Biochemist: The target is a PPOX class F420-dependent oxidoreductase from Mycobacteriales.

Target sequence: MTVIPESHTDLLTRPLFGHLATIRPDGTAQSNPVWYIWDGEVVQFTFSTKQQKHRNVLTNPHVALSIQDPEDPYRYLEVRGIVETVDPDPNGGEFFMKLNTHYNGPFTESLYPTEGGIYTMRPTSTSKQGQ

Starting minibinder: SEDVDFSNPEESERFAQRLIKRLADRAKAESPDGEITDASLRHIRKIVRDFVLLNSDPVPAGAAQQ

In silico complex, binder last:
């Protein structure tokens, strides 16, 4: 709430792809597309615990989420923060399905993909450009 | 129980087609007329494409080669 600029909160509430920057154990950077959801306090992500970005977060929890406005390439928000928790996605993907509803709309419960993790980031600072 | 390397395009495509079929078959089984709409099929394909994208960064070097 306090670090997110009011002018750009729509970039956190809209179902947009963001790019999550993580640091590999050797100190090199990685940036990958992610879904996210913001509850007004923390930003949460979901992806497989088998991926390199999972290991990156476990060894260095400092991350940055970059979100470009798809309607204005000169408008963006970067949210820097710390991944405070990593939890299993319960019931074989319940959190994935919650985010899927946000991004793709509702569908039947029978449309369930495989397991992942839930990554909870607390924002600590931001950067922005545009209106 | 399946080990899929989502950074490998052929493995990703095979997984995607299997999952799309499974989800489409389930949607048909739950449908009153045993059919799936074009909109529902597009929806399933989008979900599967998004799932693959979210998990497509490389697996760690040592683990990926084993």
């Amino acid at each position: 709430m306090t670090v997110i600029p009011e002018s750009h909160t729509d970039l956190l509430t809209r179902p947009l792809f963001g790019h999550l920057a993580t640091i590999r154990p050797d100190g090199t950077a990685q940036s990958n597309p992610v879904w996210y959801i913001w509850d007004g306090e923390v930003v949460q992500f979901t992806f497989s615990t088998k991926q390199q970005k999972h290991r990156n977060v476990l060894t260095n929890p400092h991350v940055a989420l970059s979100i470009q406005d798809p309607e204005d390439p000169y408008r963006y928000l970067e949210v820097r923060g710390i991944v405070e928790t990593v939890d299993p996605d319960p019931n074989g993907g319940e959190f994935f399905m919650k985010l899927n509803t946000h991004y793709n709309g509702p569908f039947t419960e029978s449309l369930y993909p495989t397991e992942g993790g839930i990554y909870t980031m607390r924002p600590t600072s931001t950067s922005k450009q545009g209106q | 129980s399946e080990d899929v390397d989502f950074s490998n395009p052929e493995e990703s495509e095979r997984f995607a087609q299997r999952l799309i079929k499974r989800l489409a078959d389930r949607a048909k089984a739950e449908s009153p007329d045993g059919e799936i709409t074009d909109a529902s099929l597009r929806h399933i394909r989008k979900i599967v494409r998004d799932f693959v994208l979210l998990n497509s960064d490389p697996v760690p070097a040592g683990a990926a080669q084993q």

Structural biologist: Every structure and outcome here comes from prediction, and no affinity has been measured.

Biochemist: What do K46->Y and N55->D do to the binder?

Structural biologist: The modelled interaction gets much weaker. In the second helix, K46 hydrogen-bonds to target N104, and N55 to the backbone of target S48. Aspartate's side chain cannot donate that bond, but the mutant has no reliable docking to confirm a cause. The starting design remains the template.

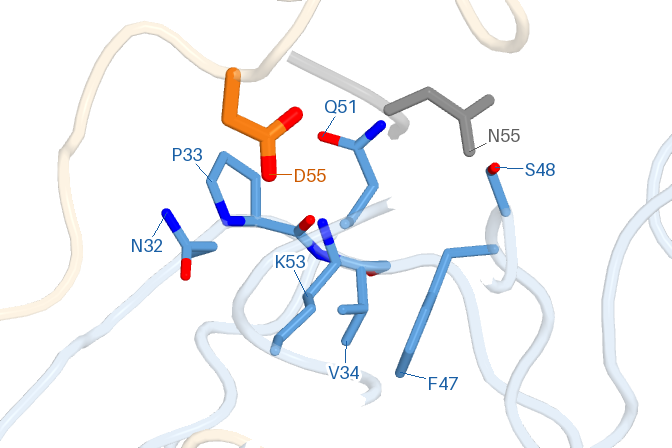
N55->D, laid onto the earlier pose near target S48, Q51 and K53, with old side chains gray, new ones orange and target residues blue. Here and below, any dashes link polar atoms that lie close in one sampled model; the description keeps to bonds found in a majority of the models.

Biochemist: And L19->Y with I47->V?

Structural biologist: The modelled interaction gets stronger. In the first helix, L19 has no steady contact, whereas tyrosine reaches target L111 and hydrogen-bonds to its backbone. The smaller V47 keeps target N100 and F107, trading F96 for N104. Either substitution could be responsible, and both enter the template.

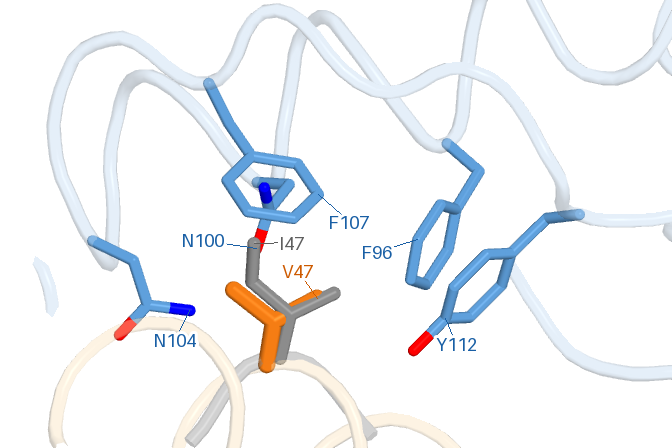
I47->V beside target F96, N100, N104 and F107.

Biochemist: What about E30->D, D50->Y, F51->V and D57->S?

Structural biologist: They leave the modelled interaction far weaker, with no dependable placement. Template D50 hydrogen-bonds to target W35 and N104, F51 lies against F96 and Y112, and loop residue D57 forms a salt bridge with K53. Losing those charges and that ring probably matters more than shortening the peripheral E30.

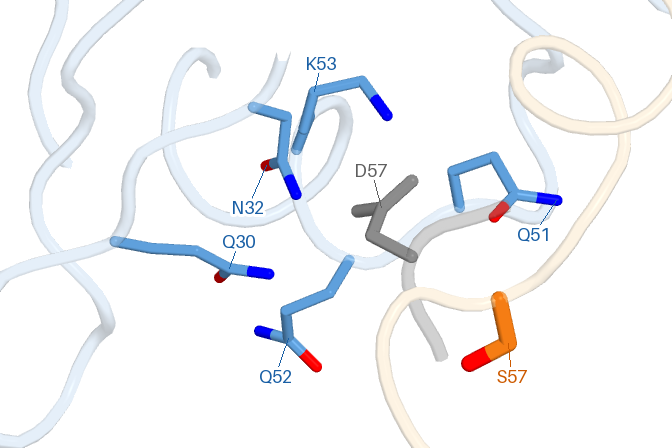
D57->S among target Q30, Q51, Q52 and K53.

Biochemist: Next, L23->P, K46->M, L53->I and V59->K?

Structural biologist: Much weaker in the model, and the docking is uncertain. Proline may disrupt the first helix where L23 meets target F107 and E109. Methionine cannot reproduce K46's hydrogen bond, and isoleucine reshapes the side chain facing target F17 and P33.

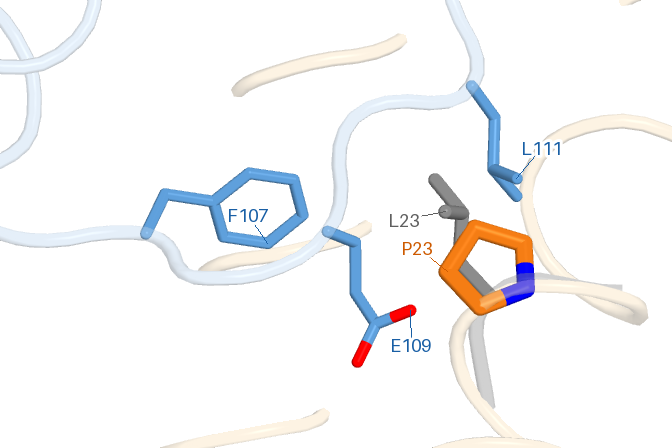
L23->P, laid onto the earlier pose near target F107, E109 and L111.

Biochemist: How do D3->M, E30->D, D50->A and S56->N fare?

Structural biologist: The modelled interaction weakens greatly. M3 loses the salt bridge to target K50. A50 still touches target W35 but cannot hydrogen-bond to it or N104, and binder K46 also lets go of N104. Those polar losses seem likelier causes than the marginal positions 30 and 56.

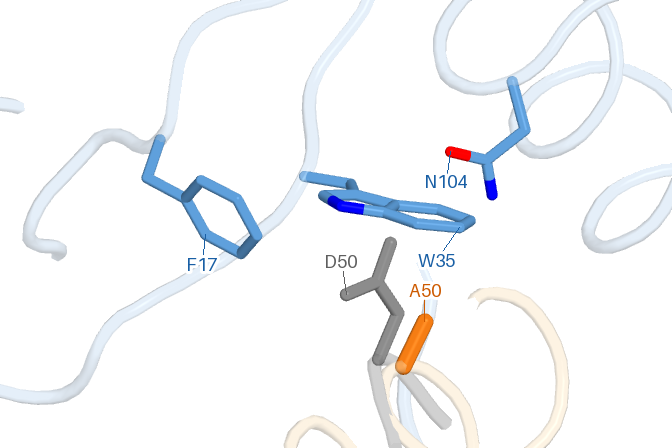
D50->A beside target F17, W35 and N104.

Biochemist: Take V47->L and L54->H.

Structural biologist: The prediction is a much weaker interaction, without a trustworthy arrangement. Template L54 nestles against target V34 and W35, a greasy patch that may not suit a polar ring. Leucine could also fit differently at 47.

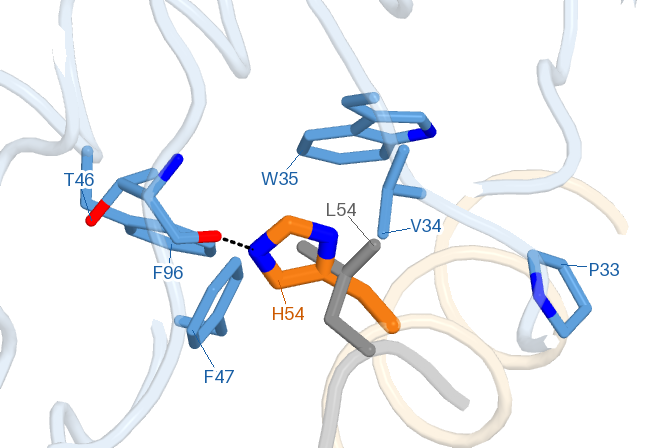
L54->H near target V34, W35 and F96.

Biochemist: What happens with L23->Y and L54->R?

Structural biologist: Again the modelled interaction is far weaker, and the binder's position is unclear. Arginine would bring charge to that same patch, while tyrosine might crowd target F107.

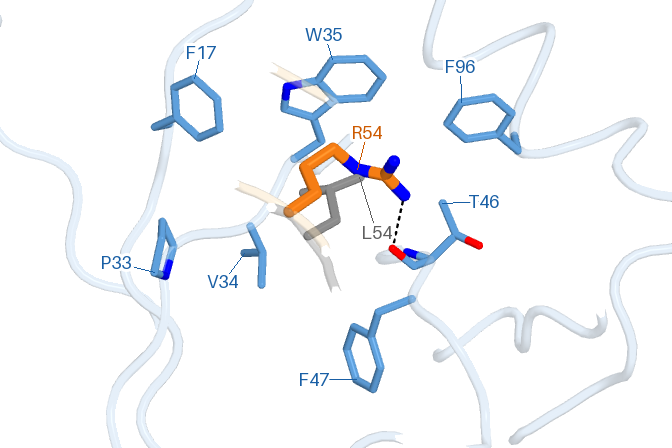
L54->R near target P33, V34 and W35.

Biochemist: And E30->D, L53->N, L54->F and S56->Y?

Structural biologist: This mutant's modelled interaction is much weaker, with no credible docking. Phenylalanine keeps 54 hydrophobic but may be too bulky, and asparagine puts a polar group where leucine covers target F17 and P33. The effects cannot be separated.

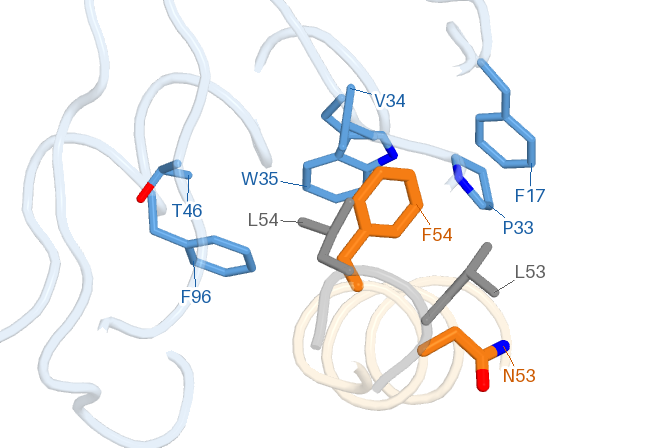
L54->F and L53->N near target F17, P33, V34 and W35.

Biochemist: Suppose we take V47->A with D50->E.

Structural biologist: The modelled interaction becomes far weaker, and the placement unreliable. Alanine would fill less space beside target F107. Glutamate preserves the charge, but its extra length may misalign the bonds to target W35 and N104.

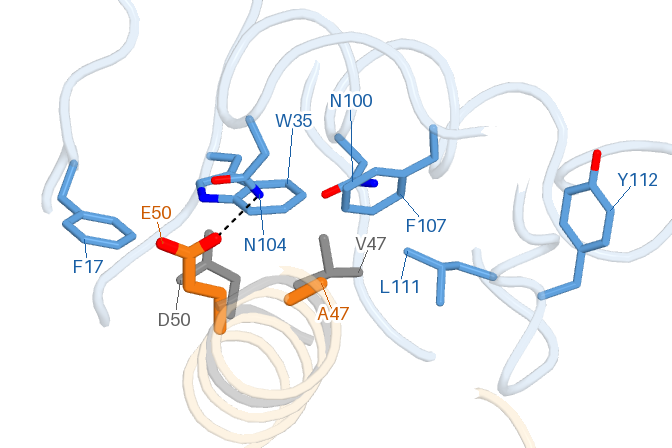
D50->E and V47->A near target W35, N100, N104 and F107.

Biochemist: How about V47->Y and N55->H?

Structural biologist: Much weaker, by prediction. Y47 gains hydrogen bonds to the backbone of target E109 and L111 but leaves N104 and F107. H55 gives up target S48 and touches T114. Binder L23 loses F107, and H43 its bond to N104, so the tyrosine may be displacing useful contacts.

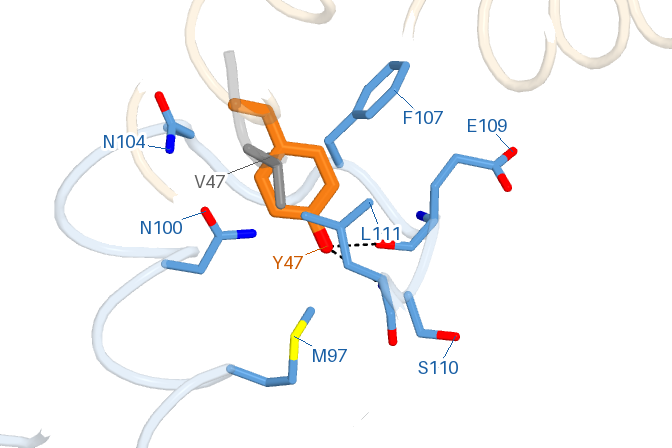
V47->Y among target N100, F107, E109 and L111.

Biochemist: What comes of R26->K and F51->L?

Structural biologist: A far weaker modelled interaction. K26 preserves the salt bridge with target E109, but L51 keeps only F96, losing Y112. The binder shifts, and its D50 stops hydrogen-bonding to target W35. The aromatic ring may help seat the helix.

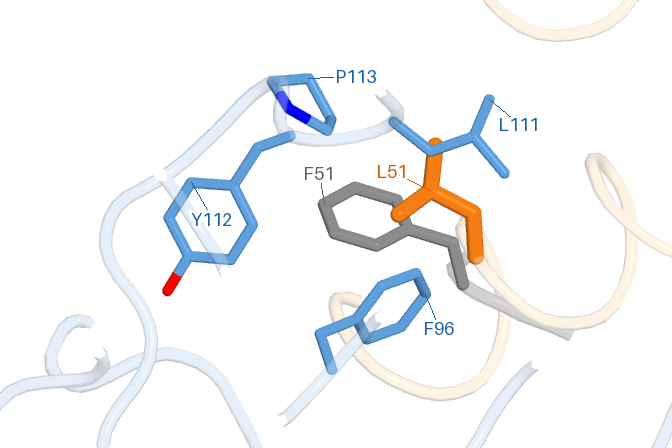
F51->L near target F96, L111 and Y112.

Biochemist: Now E30->K and S40->K?

Structural biologist: These strengthen the modelled interaction. E30 only grazes target T108, whereas K30 forms a salt bridge with E109. K40, previously a serine without steady contact, brushes T108. Positive charge plausibly suits this acidic loop, and the template takes both lysines.

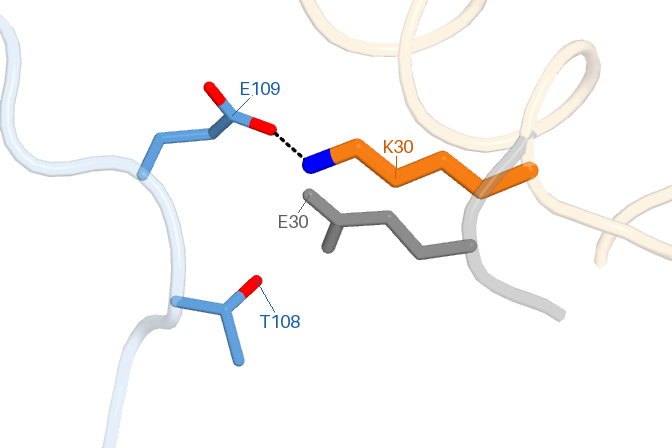
E30->K beside target T108 and E109.

Biochemist: What about R26->E, E35->K, H43->Q and N55->A?

Structural biologist: The modelled interaction gets stronger. Where R26 now only skims target E109, E26 rests against it and hydrogen-bonds to S110. Q43 keeps histidine's contacts with target N104 and F107 and adds a bond to the P106 backbone. A55 loses the S48 bond but retains its backbone bond to target Q51, while K35 makes no steady contact. Binder K30 swaps its salt bridge for the T108 backbone, and K40 moves against E109. The gain belongs to the group, which joins the template.

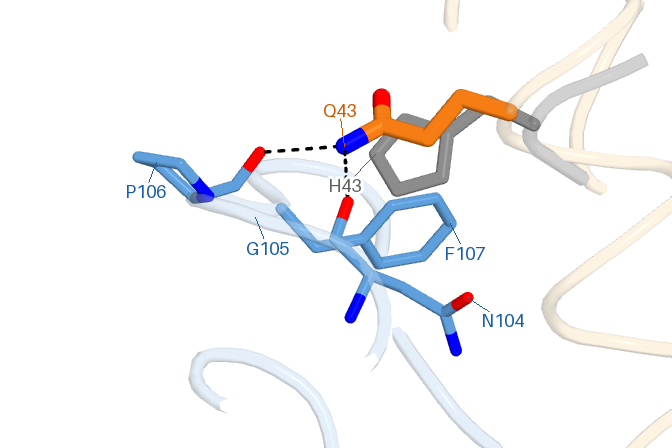
H43->Q beside target N104, G105, P106 and F107.

Biochemist: And K46->Y with V47->Q?

Structural biologist: The modelled interaction is much weaker. Y46 loses lysine's hydrogen bond and finds no steady partner, while Q47 retains only target F107. Both positions abandon target N104, which may explain the drop.

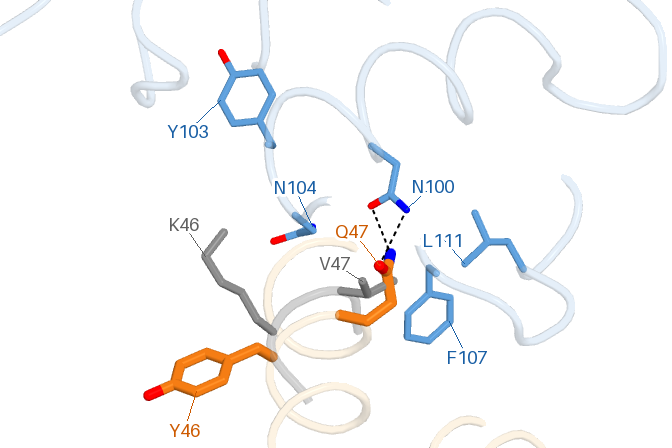
V47->Q and K46->Y near target N100, N104 and F107.

Biochemist: How do D50->N and V59->L compare?

Structural biologist: They make the modelled interaction weaker. N50 keeps target W35 and the bond to N104 but loses F17, and loop residue 59 moves from target K50 to Q51. These modest changes don't clearly explain the result.

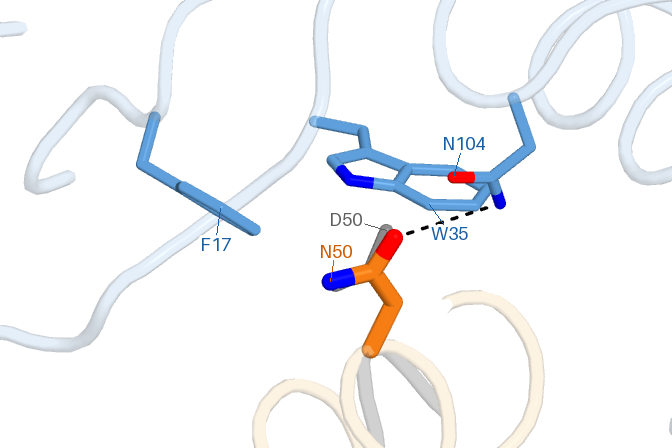
D50->N beside target F17, W35 and N104.

Biochemist: What of K30->E and I44->D?

Structural biologist: The modelled interaction gets far weaker. E30 loses the bond to target T108, and D44 hardly reaches F107, which isoleucine lies against. Binder F15 and Y19 also lose target Y112. Replacing a hydrophobic contact while adding acids near target E109 seems unfavorable.

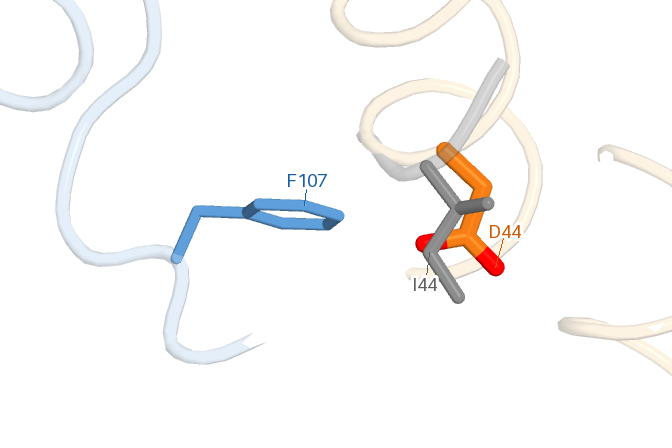
I44->D beside target F107.

Biochemist: Which design comes out best?

Structural biologist: The template carrying L19->Y, R26->E, E30->K, E35->K, S40->K, H43->Q, I47->V and N55->A. Its modelled interaction is far stronger than the start's, and its interface is confidently predicted.

Final sequence: SEDVDFSNPEESERFAQRYIKRLADEAKAKSPDGKITDAKLRQIRKVVRDFVLLASDPVPAGAAQQ

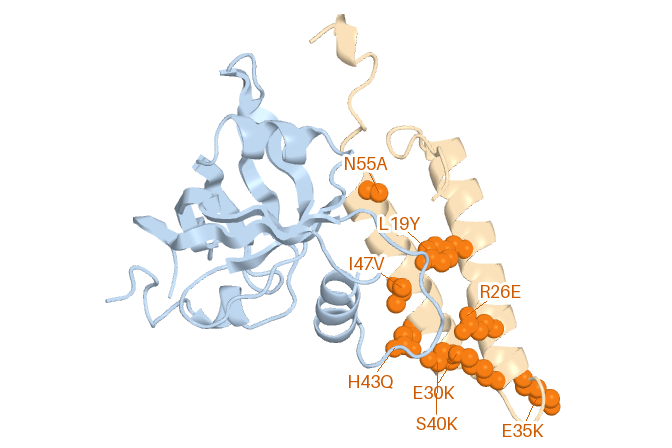
The final complex, with the target pale blue, the binder pale orange and side chains differing from the start as orange spheres.

Biochemist: So what does this target want from a binder?

Structural biologist: The predictions favor a closely fitting hydrophobic face on the second helix: I44 and a compact V47 against target F107, aromatic F51 against F96, and leucines at 53 and 54 over F17, P33, V34 and W35. Around it, binder Q43, K46 and D50 hydrogen-bond to target N104, and D57 pairs with target K53. Position 55 can be as small as alanine.

Along the target loop from F107 to Y112, they favor tyrosine at binder position 19, leucine at 23, a hydrogen-bonding partner for S110 at 26, and lysines at 30 and 40 near T108 and E109.

They disfavor replacing D50 or L54, shrinking F51, moving away from valine at 47, putting proline in the first helix, and placing acids at 30 and 44. Since substitutions always come in groups here, each single-position preference remains an inference.